Target, a bacterial GIY-YIG domain-containing protein: MSIKLPYYVYFLQSIKHGSFYIGVTNNIERRIKEHNRGQSKSTVTKRPWELKKIEKFSSIEEAYQRERWLKRQKSRIIIEKIIEDKNNIGE

Starting antibody Fv: VH: EVQLLQSGAELVRPGALVKLSCKASGFSFFNYHIHWVKQRPEQGLEWFGWINPLSGSTIYDPKFQGKASITADTSSNTAYLQLSSLTSEDTAVYYCAGENIVYNRVGYWGQGTSVTVSS VL: DVLMTQTPLSLPVSLGDQASISCRSSQSLLILFNFTLLEWYLQKPGQSPKLLIYKVSNRASGVPDRFSGSGSGTDFTLKISRVEAEDLGVYYCFQNTMLLSTFGGGTKLEIK

Predicted structure:
Amino acid sequence: MSIKLPYYVYFLQSIKHGSFYIGVTNNIERRIKEHNRGQSKSTVTKRPWELKKIEKFSSIEEAYQRERWLKRQKSRIIIEKIIEDKNNIGE
Amino acid sequence: EVQLLQSGAELVRPGALVKLSCKASGFSFFNYHIHWVKQRPEQGLEWFGWINPLSGSTIYDPKFQGKASITADTSSNTAYLQLSSLTSEDTAVYYCAGENIVYNRVGYWGQGTSVTVSS
Amino acid sequence: DVLMTQTPLSLPVSLGDQASISCRSSQSLLILFNFTLLEWYLQKPGQSPKLLIYKVSNRASGVPDRFSGSGSGTDFTLKISRVEAEDLGVYYCFQNTMLLSTFGGGTKLEIK
């Protein structure tokens, strides 16, 4: 049986600009390389990008629903809270 | 305070069906997936599957497809595990566990529900 | 399913010793070093599992700093720098990286 990977909502932050990008993929490493190689129009001008966070889902529809919800917030504060959660400190 | 409170112990006969509950308090299901885990007497932990309570989407370990059905009710913040066609192999403690999808960790565990299948 | 193999199955120690528990996956769990969903749990007799480490190396809230996790790809390690009596029990690794999650078989930490 092939091992299936989850779908991810991922959060990038521009190293030089500080802006955020939110996307969906089933292959984090490939997708980040694509962004940093200039293969996505929406992210090419603010390269390089650093992966800050992922959220794991079992279906692409769930990942897209989450992505849409996140983009609708239009709040840097909400995105920063999601990204700034400390790996060493839980809820 | 975040808690997962599971339903009480079950003593059932072979072939029966049982539905276990796992009630979340101190948080809503918005950012959580609920896992179910089996532990037979003196054995290790076995992962069953998980549910996204908001969407109802589930994933099961193939070993438990047809045996287990995972559901959730967001209005009561409760997840459910239904086990069918019970046999002695189903005698175990069943745990629910909450994964915060934002922080990528399964940090909250219920106290477990003991199911005993006795002929 | 990704097979998670823990060694040793039983680890007798004296209090104050360093303990090291290994977990190996049958496939690479590498997304990026910081985002592999690999967790360690301690289960004491009669209790639910308790999260110790998440994402390979991050201590959960309230977990003493004598616990540390490390590893990448297929090989992961939990270390306890100075074993205390409260640390005794069964340790499990758990991968939540793939769509189907799996536990290791467990390692019993016990006094020799």

The site centres on the target's strand from Leu51 to Phe57 and the loop residues Ser58 and Ser59 that follow. Around it lie helical residues such as Glu62, Arg66, Trp69 and Ile82, the N-terminal Ile3 to Pro6, and a C-terminal loop carrying Asp85 and Asn87. Antibody residues are marked HC (heavy chain) or LC (light chain) and numbered sequentially along each chain, and unmarked residues belong to the target. All structures and binding effects here are computed, with nothing measured in the lab.

The first mutant, HC Ser57→Asn in CDR-H2, has improved predicted binding over the starting design. The serine only grazes Ser58, Ser59 and Glu62, whereas the asparagine hydrogen-bonds to Ser59 and Glu62 and rests against the latter. Its longer amide side chain probably reaches partners the hydroxyl cannot. Elsewhere, HC Glu99 gains a salt bridge with Lys56. This mutant becomes the running best.

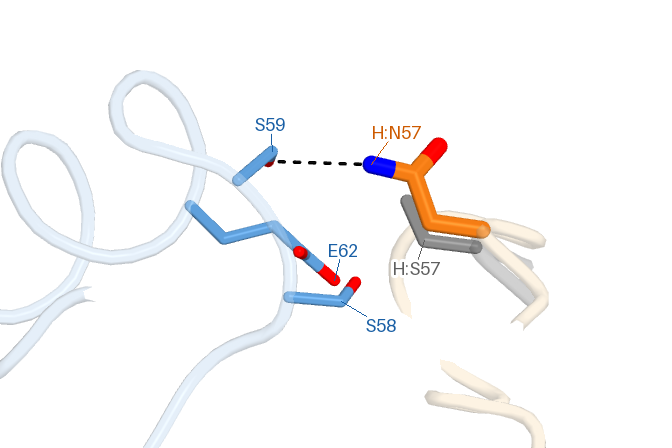
HC Ser57→Asn beside Ser58, Ser59 and Glu62, with the old side chain gray, the new one orange and target residues blue. The close-ups each come from a single predicted structure, whose polar contacts are dashed; only those that persist from model to model count as bonds in the text.

With LC Phe35→Tyr in CDR-L1, predicted affinity falls. The phenylalanine lies against Leu51, Lys53 and Ile54. Tyrosine adds a hydrogen bond to the Lys52 backbone but gives up Lys53, and HC Phe30 loses contact with Trp69. The new bond may not repay the cost of moving a hydroxyl out of water, and the mutation is dropped.

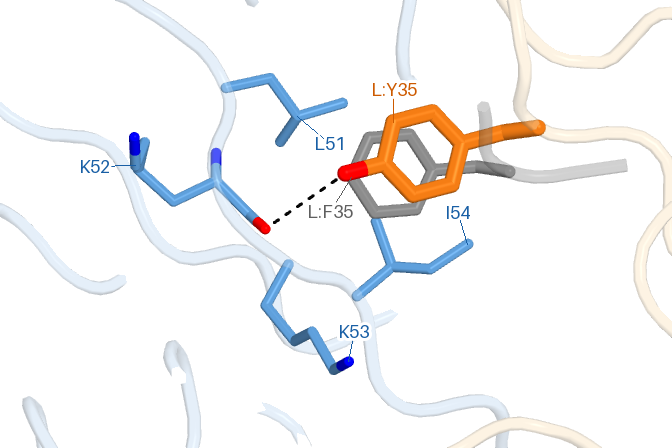
LC Phe35→Tyr with target residues Leu51 to Ile54.

HC Ser55→Asn in CDR-H2 scores far below the running best. Both side chains touch and hydrogen-bond to Glu62, so the position itself looks little changed. Nearby HC Asn57, however, loses its own bond to Glu62. HC Asn52 also engages that glutamate, and a larger residue plausibly crowds the cluster. The serine stays.

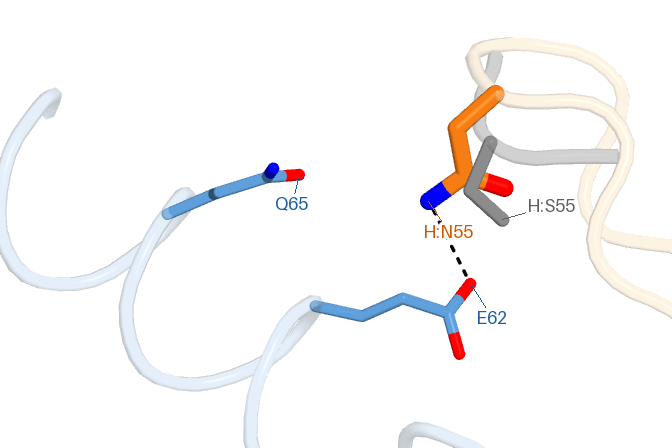
HC Ser55→Asn near Glu62 and Gln65.

Predicted affinity rises with HC Ile59→Val, also in CDR-H2. Isoleucine sits against Ser58, while the shorter valine only brushes it, and HC Trp50 gains contact with Phe57. Trimming one carbon may let the tryptophan settle against the target's aromatic ring. The running best now carries HC Asn57 and HC Val59.

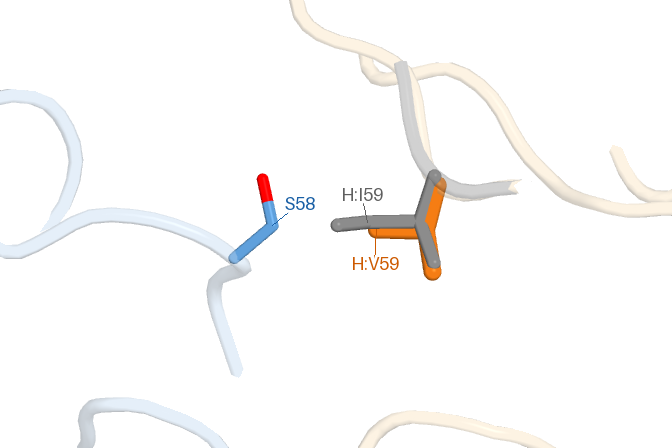
HC Ile59→Val next to Ser58.

HC Glu99→Gln, at the base of CDR-H3, reduces predicted binding. The glutamate is only in marginal contact with Lys56 in the running best, and the glutamine has no consistent partner. HC Asn31 also loses its bond to Arg66, and HC Trp50 its contact with Phe57. Since the two side chains are similar in size, the lost attraction to the lysine is a likely cause. The glutamate is retained.

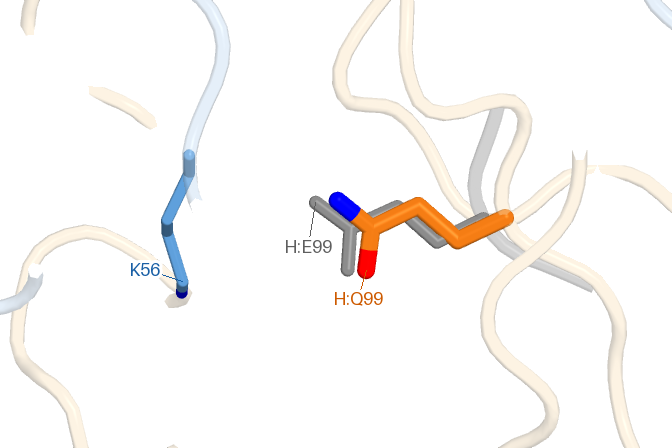
HC Glu99→Gln and the target's Lys56.

HC Val102→Thr in CDR-H3 scores above the running best. Valine contacts Ile82 and bonds to Lys53 through its backbone. Threonine trades that bond for one to Glu55 and nestles among Lys53, Glu55 and Ile82, while HC Ile101 gains contact with Glu55 and HC Tyr103 with Lys53. Swapping a methyl for a hydroxyl preserves the shape and seems to suit a spot bordered by charges. The mutation joins the running best.

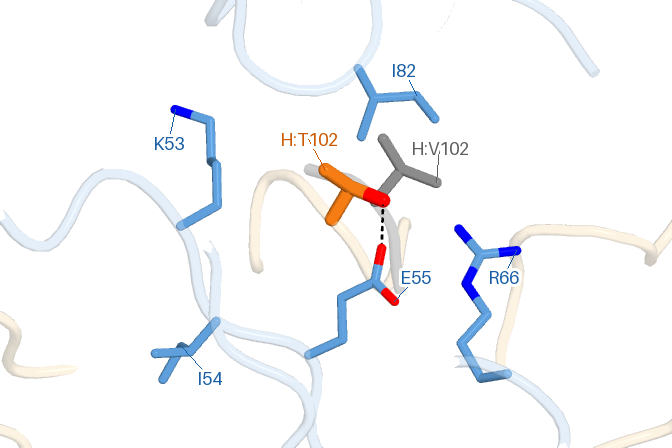
HC Val102→Thr among Lys53, Ile54, Glu55, Arg66 and Ile82.

Predicted binding is essentially unchanged by LC Phe35→Val. The ring here covers Leu51, Lys52 and Lys53, whereas valine touches Ile54 instead, and the heavy chain picks up contacts with the target's tail at Asn88, Ile89 and Glu91. An aromatic ring is apparently dispensable, although those distant gains could mask a local loss. The phenylalanine remains.

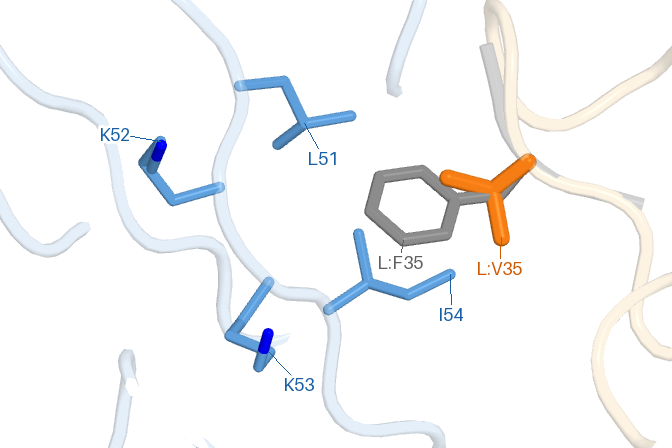
LC Phe35→Val alongside the strand from Leu51 to Ile54.

LC Leu32→Thr in CDR-L1 scores level with the running best and is not adopted. Either residue leans on Ile28. LC Ile31 gains contact with Ile54 as LC Phe35 loses Lys52, so the loop seems to redistribute its contacts without net benefit.

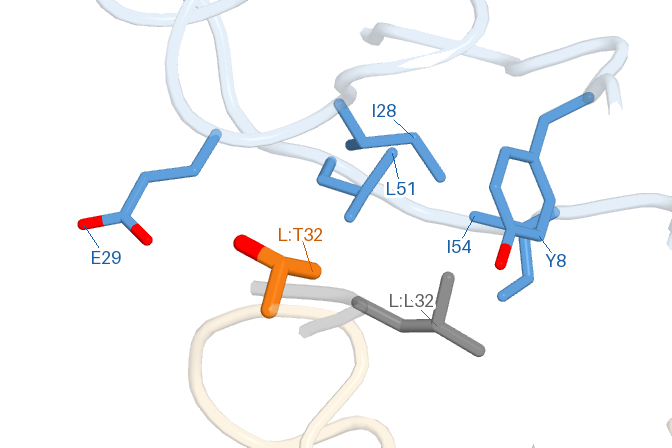
LC Leu32→Thr with Tyr8, Ile28, Glu29, Leu51 and Ile54.

The charge reversal HC Arg105→Asp in CDR-H3 leaves predicted affinity about where it was. Arginine forms a salt bridge with Asp85, and aspartate forms one with Lys86. HC Tyr103 makes the same switch of neighbours. With opposite charges side by side, this target loop appears able to serve either sign. The arginine is kept.

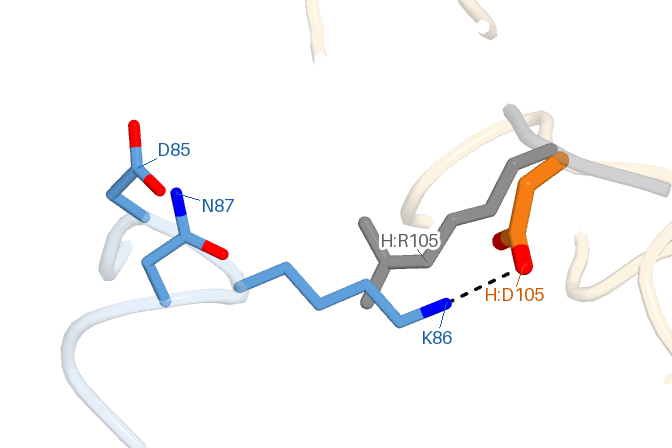
HC Arg105→Asp near Asp85, Lys86 and Asn87.

For HC Ile101→Val in CDR-H3, predicted binding is reduced. Both residues contact Glu55 and Phe57, but in the mutant HC Thr102 no longer sits closely against Glu55. The contacts explain little beyond that, though the extra carbon may fill the space beside Phe57 more snugly. Isoleucine stays.

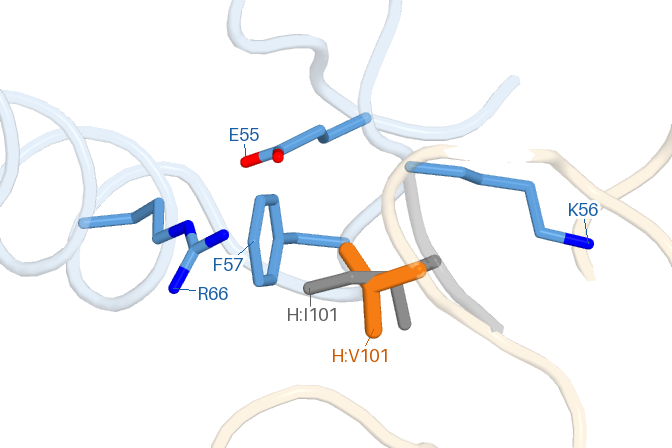
HC Ile101→Val with Glu55, Lys56, Phe57 and Arg66.

LC Phe35→Tyr, now tried with HC Val59 and HC Thr102 present, scores below the running best. The side chain leaves Leu51, Lys52 and Lys53 to touch Ile54 and hydrogen-bond to its backbone. Tyrosine has thus found a backbone partner in both backgrounds and been rejected in both. Since valine is tolerated, the trouble is probably the added hydroxyl, through either its polarity or its length.

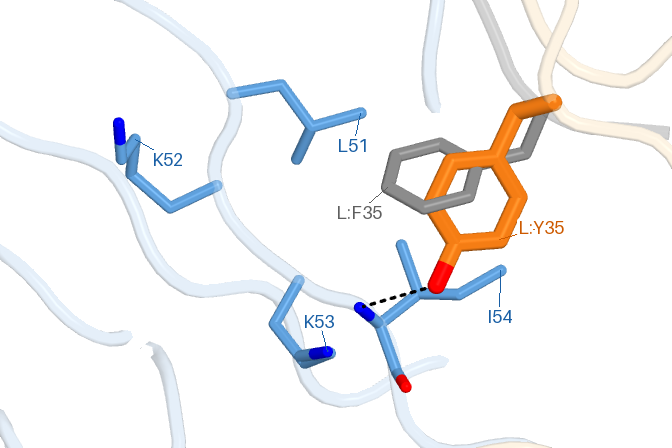
LC Phe35→Tyr in the later background, with Leu51 to Ile54.

The framework mutation LC Tyr54→Ser makes no appreciable difference to predicted binding. In the starting design this tyrosine bonds to the backbone of Lys86 to Asn88, but by now it only skims Asp85 and Asn87. Serine has no lasting contact, so there seems to have been little left to lose. The running best is unaltered.

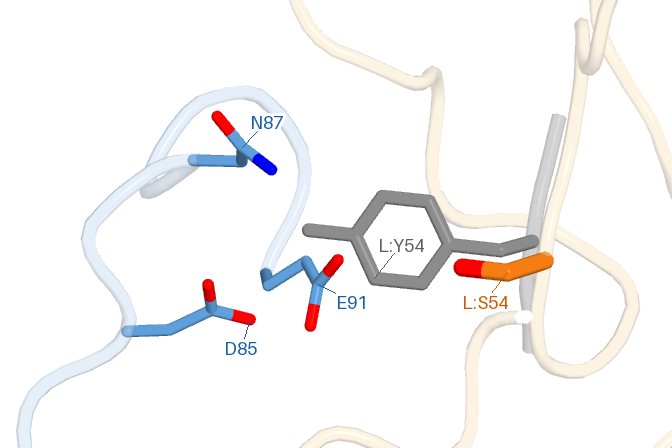
LC Tyr54→Ser with Asp85, Asn87 and Glu91.

Predicted affinity holds steady with LC Leu99→Val in CDR-L3. Leucine lies against Lys4, Pro6 and Ser58 and shares a main-chain hydrogen bond with Lys4. Valine loses the bond but keeps those neighbours and adds Leu5. Farther away, the heavy chain gains contacts with Arg66 while LC Phe35 loses Leu51 and Lys52. The changes apparently cancel, and leucine is retained.

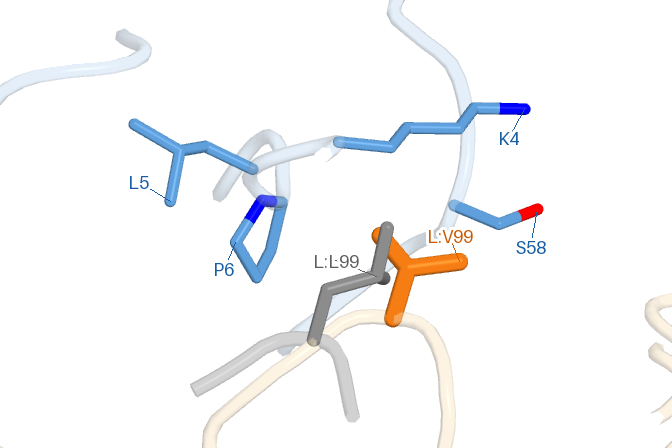
LC Leu99→Val against Lys4, Leu5, Pro6 and Ser58.

With HC Asn104→Thr in CDR-H3, predicted affinity falls sharply. Asparagine hydrogen-bonds to the Ile54 backbone, while threonine hardly reaches Ile54 or Glu55. HC Thr102 and HC Tyr103 lose close contact with Glu55 and Lys53 respectively, and HC Asn31 loses its bond to Arg66. The amide likely pins the loop to the strand in a way a shorter, branched residue cannot. The mutant is discarded.

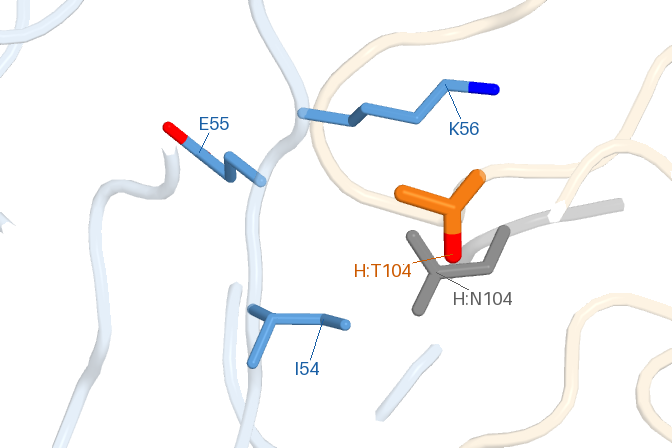
HC Asn104→Thr facing Ile54, Glu55 and Lys56.

LC Ser61→Tyr in CDR-L2 scores on a par with the running best. The serine has no regular target partner, and the tyrosine reaches Ile89. That residue lies near the end of the target chain, which may be too mobile to reward an extra contact. The mutation is not carried forward.

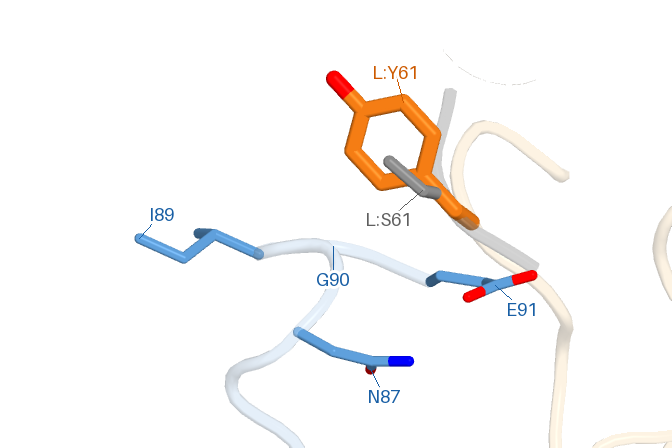
LC Ser61→Tyr with Asn87, Ile89, Gly90 and Glu91.

Predicted binding is about the same after LC Gln27→Glu in CDR-L1. A glancing contact with Ile3 becomes a firmer one, and HC Tyr108 gains a bond to the Gly90 backbone. The new charge finds no salt-bridge partner, which may be why it brings no benefit. Glutamine remains.

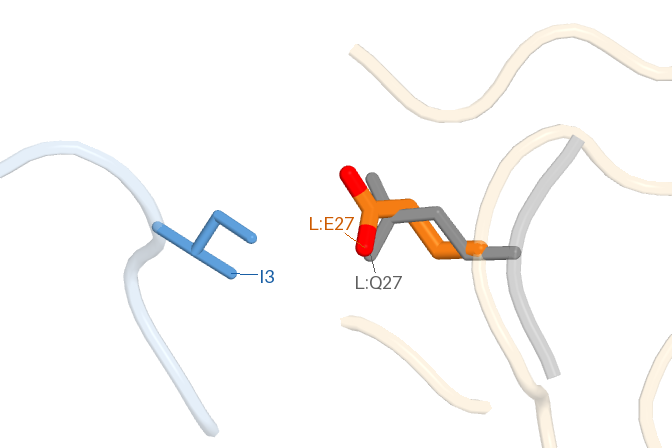
LC Gln27→Glu beside Ile3.

HC Tyr103→Asn in CDR-H3 lowers predicted affinity. Tyrosine spreads across Lys53, Ile82 and Asp85 and hydrogen-bonds to the backbone of Lys81 and Ile82. Asparagine bonds instead to Asn87 and the Lys86 backbone, while HC Thr102 loses its bond to Glu55 and HC Asn104 its bond to Ile54. The large ring probably braces the whole loop tip, and it is kept.

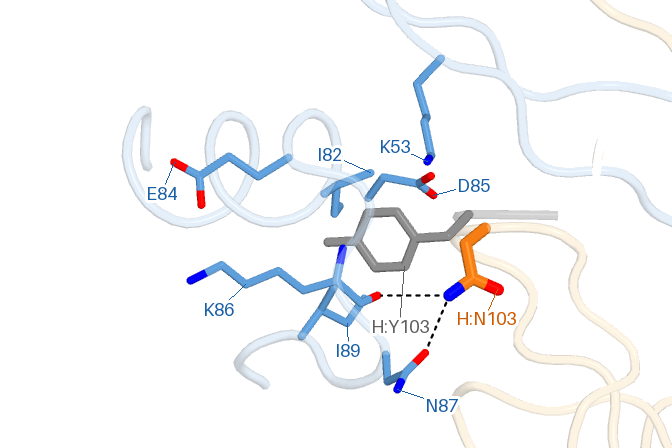
HC Tyr103→Asn with Lys53, Ile82, Glu84 to Asn87, and Ile89.

HC Thr102→Ser scores much like the running best and does not replace it. Serine keeps the hydrogen bond to Glu55 and the contact with Ile82. It fits less closely against Lys53 and Glu55, but restores the backbone bond to Lys53. Taken with the valine result, this suggests that the hydroxyl matters more than the methyl.

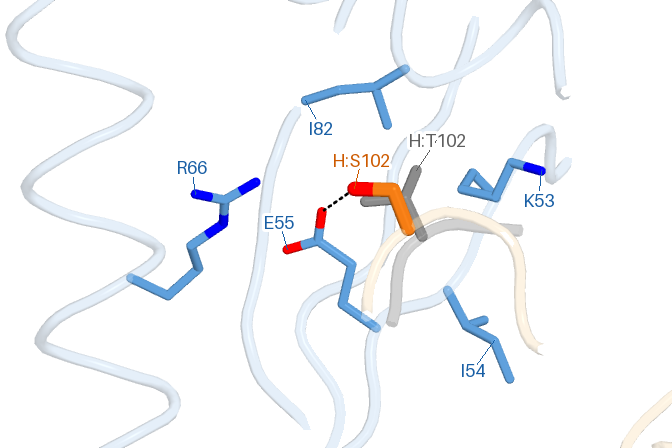
HC Thr102→Ser among Lys53, Ile54, Glu55, Arg66 and Ile82.

The best design overall is HC Ser57→Asn + HC Ile59→Val + HC Val102→Thr. Its predicted binding is greatly improved over the start, and its interface is modelled with confidence.

Final sequences: VH: EVQLLQSGAELVRPGALVKLSCKASGFSFFNYHIHWVKQRPEQGLEWFGWINPLSGNTVYDPKFQGKASITADTSSNTAYLQLSSLTSEDTAVYYCAGENITYNRVGYWGQGTSVTVSS VL: DVLMTQTPLSLPVSLGDQASISCRSSQSLLILFNFTLLEWYLQKPGQSPKLLIYKVSNRASGVPDRFSGSGSGTDFTLKISRVEAEDLGVYYCFQNTMLLSTFGGGTKLEIK

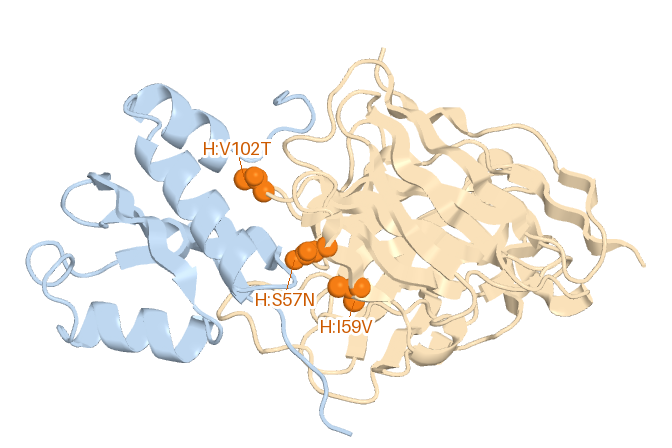
The final complex, with the target pale blue, the antibody pale orange and the side chains that differ from the start as orange spheres.

Against this target, the predictions favor a CDR-H3 closely fitted to the strand from Lys53 to Phe57. That means isoleucine at HC 101 against Phe57, a small hydroxyl residue at HC 102 for Glu55, tyrosine at HC 103 across Lys53 and Ile82, and asparagine at HC 104 for the Ile54 backbone, with an acid at HC 99 near Lys56. In CDR-H2, they favor a compact polar cluster around Glu62, made of HC Asn52, HC Ser55 and HC Asn57, and valine over isoleucine at HC 59.

The changes predicted to cost most are enlarging HC Ser55 to asparagine and replacing HC Asn104 with threonine. Shrinking HC Ile101 or HC Tyr103 and neutralizing HC Glu99 are also disfavored, as is tyrosine at LC 35, where nonpolar phenylalanine or valine both serve. The other light-chain positions tested and the charge at HC 105 look tolerant, and extra contacts with the target's chain ends bring no clear predicted gain on their own.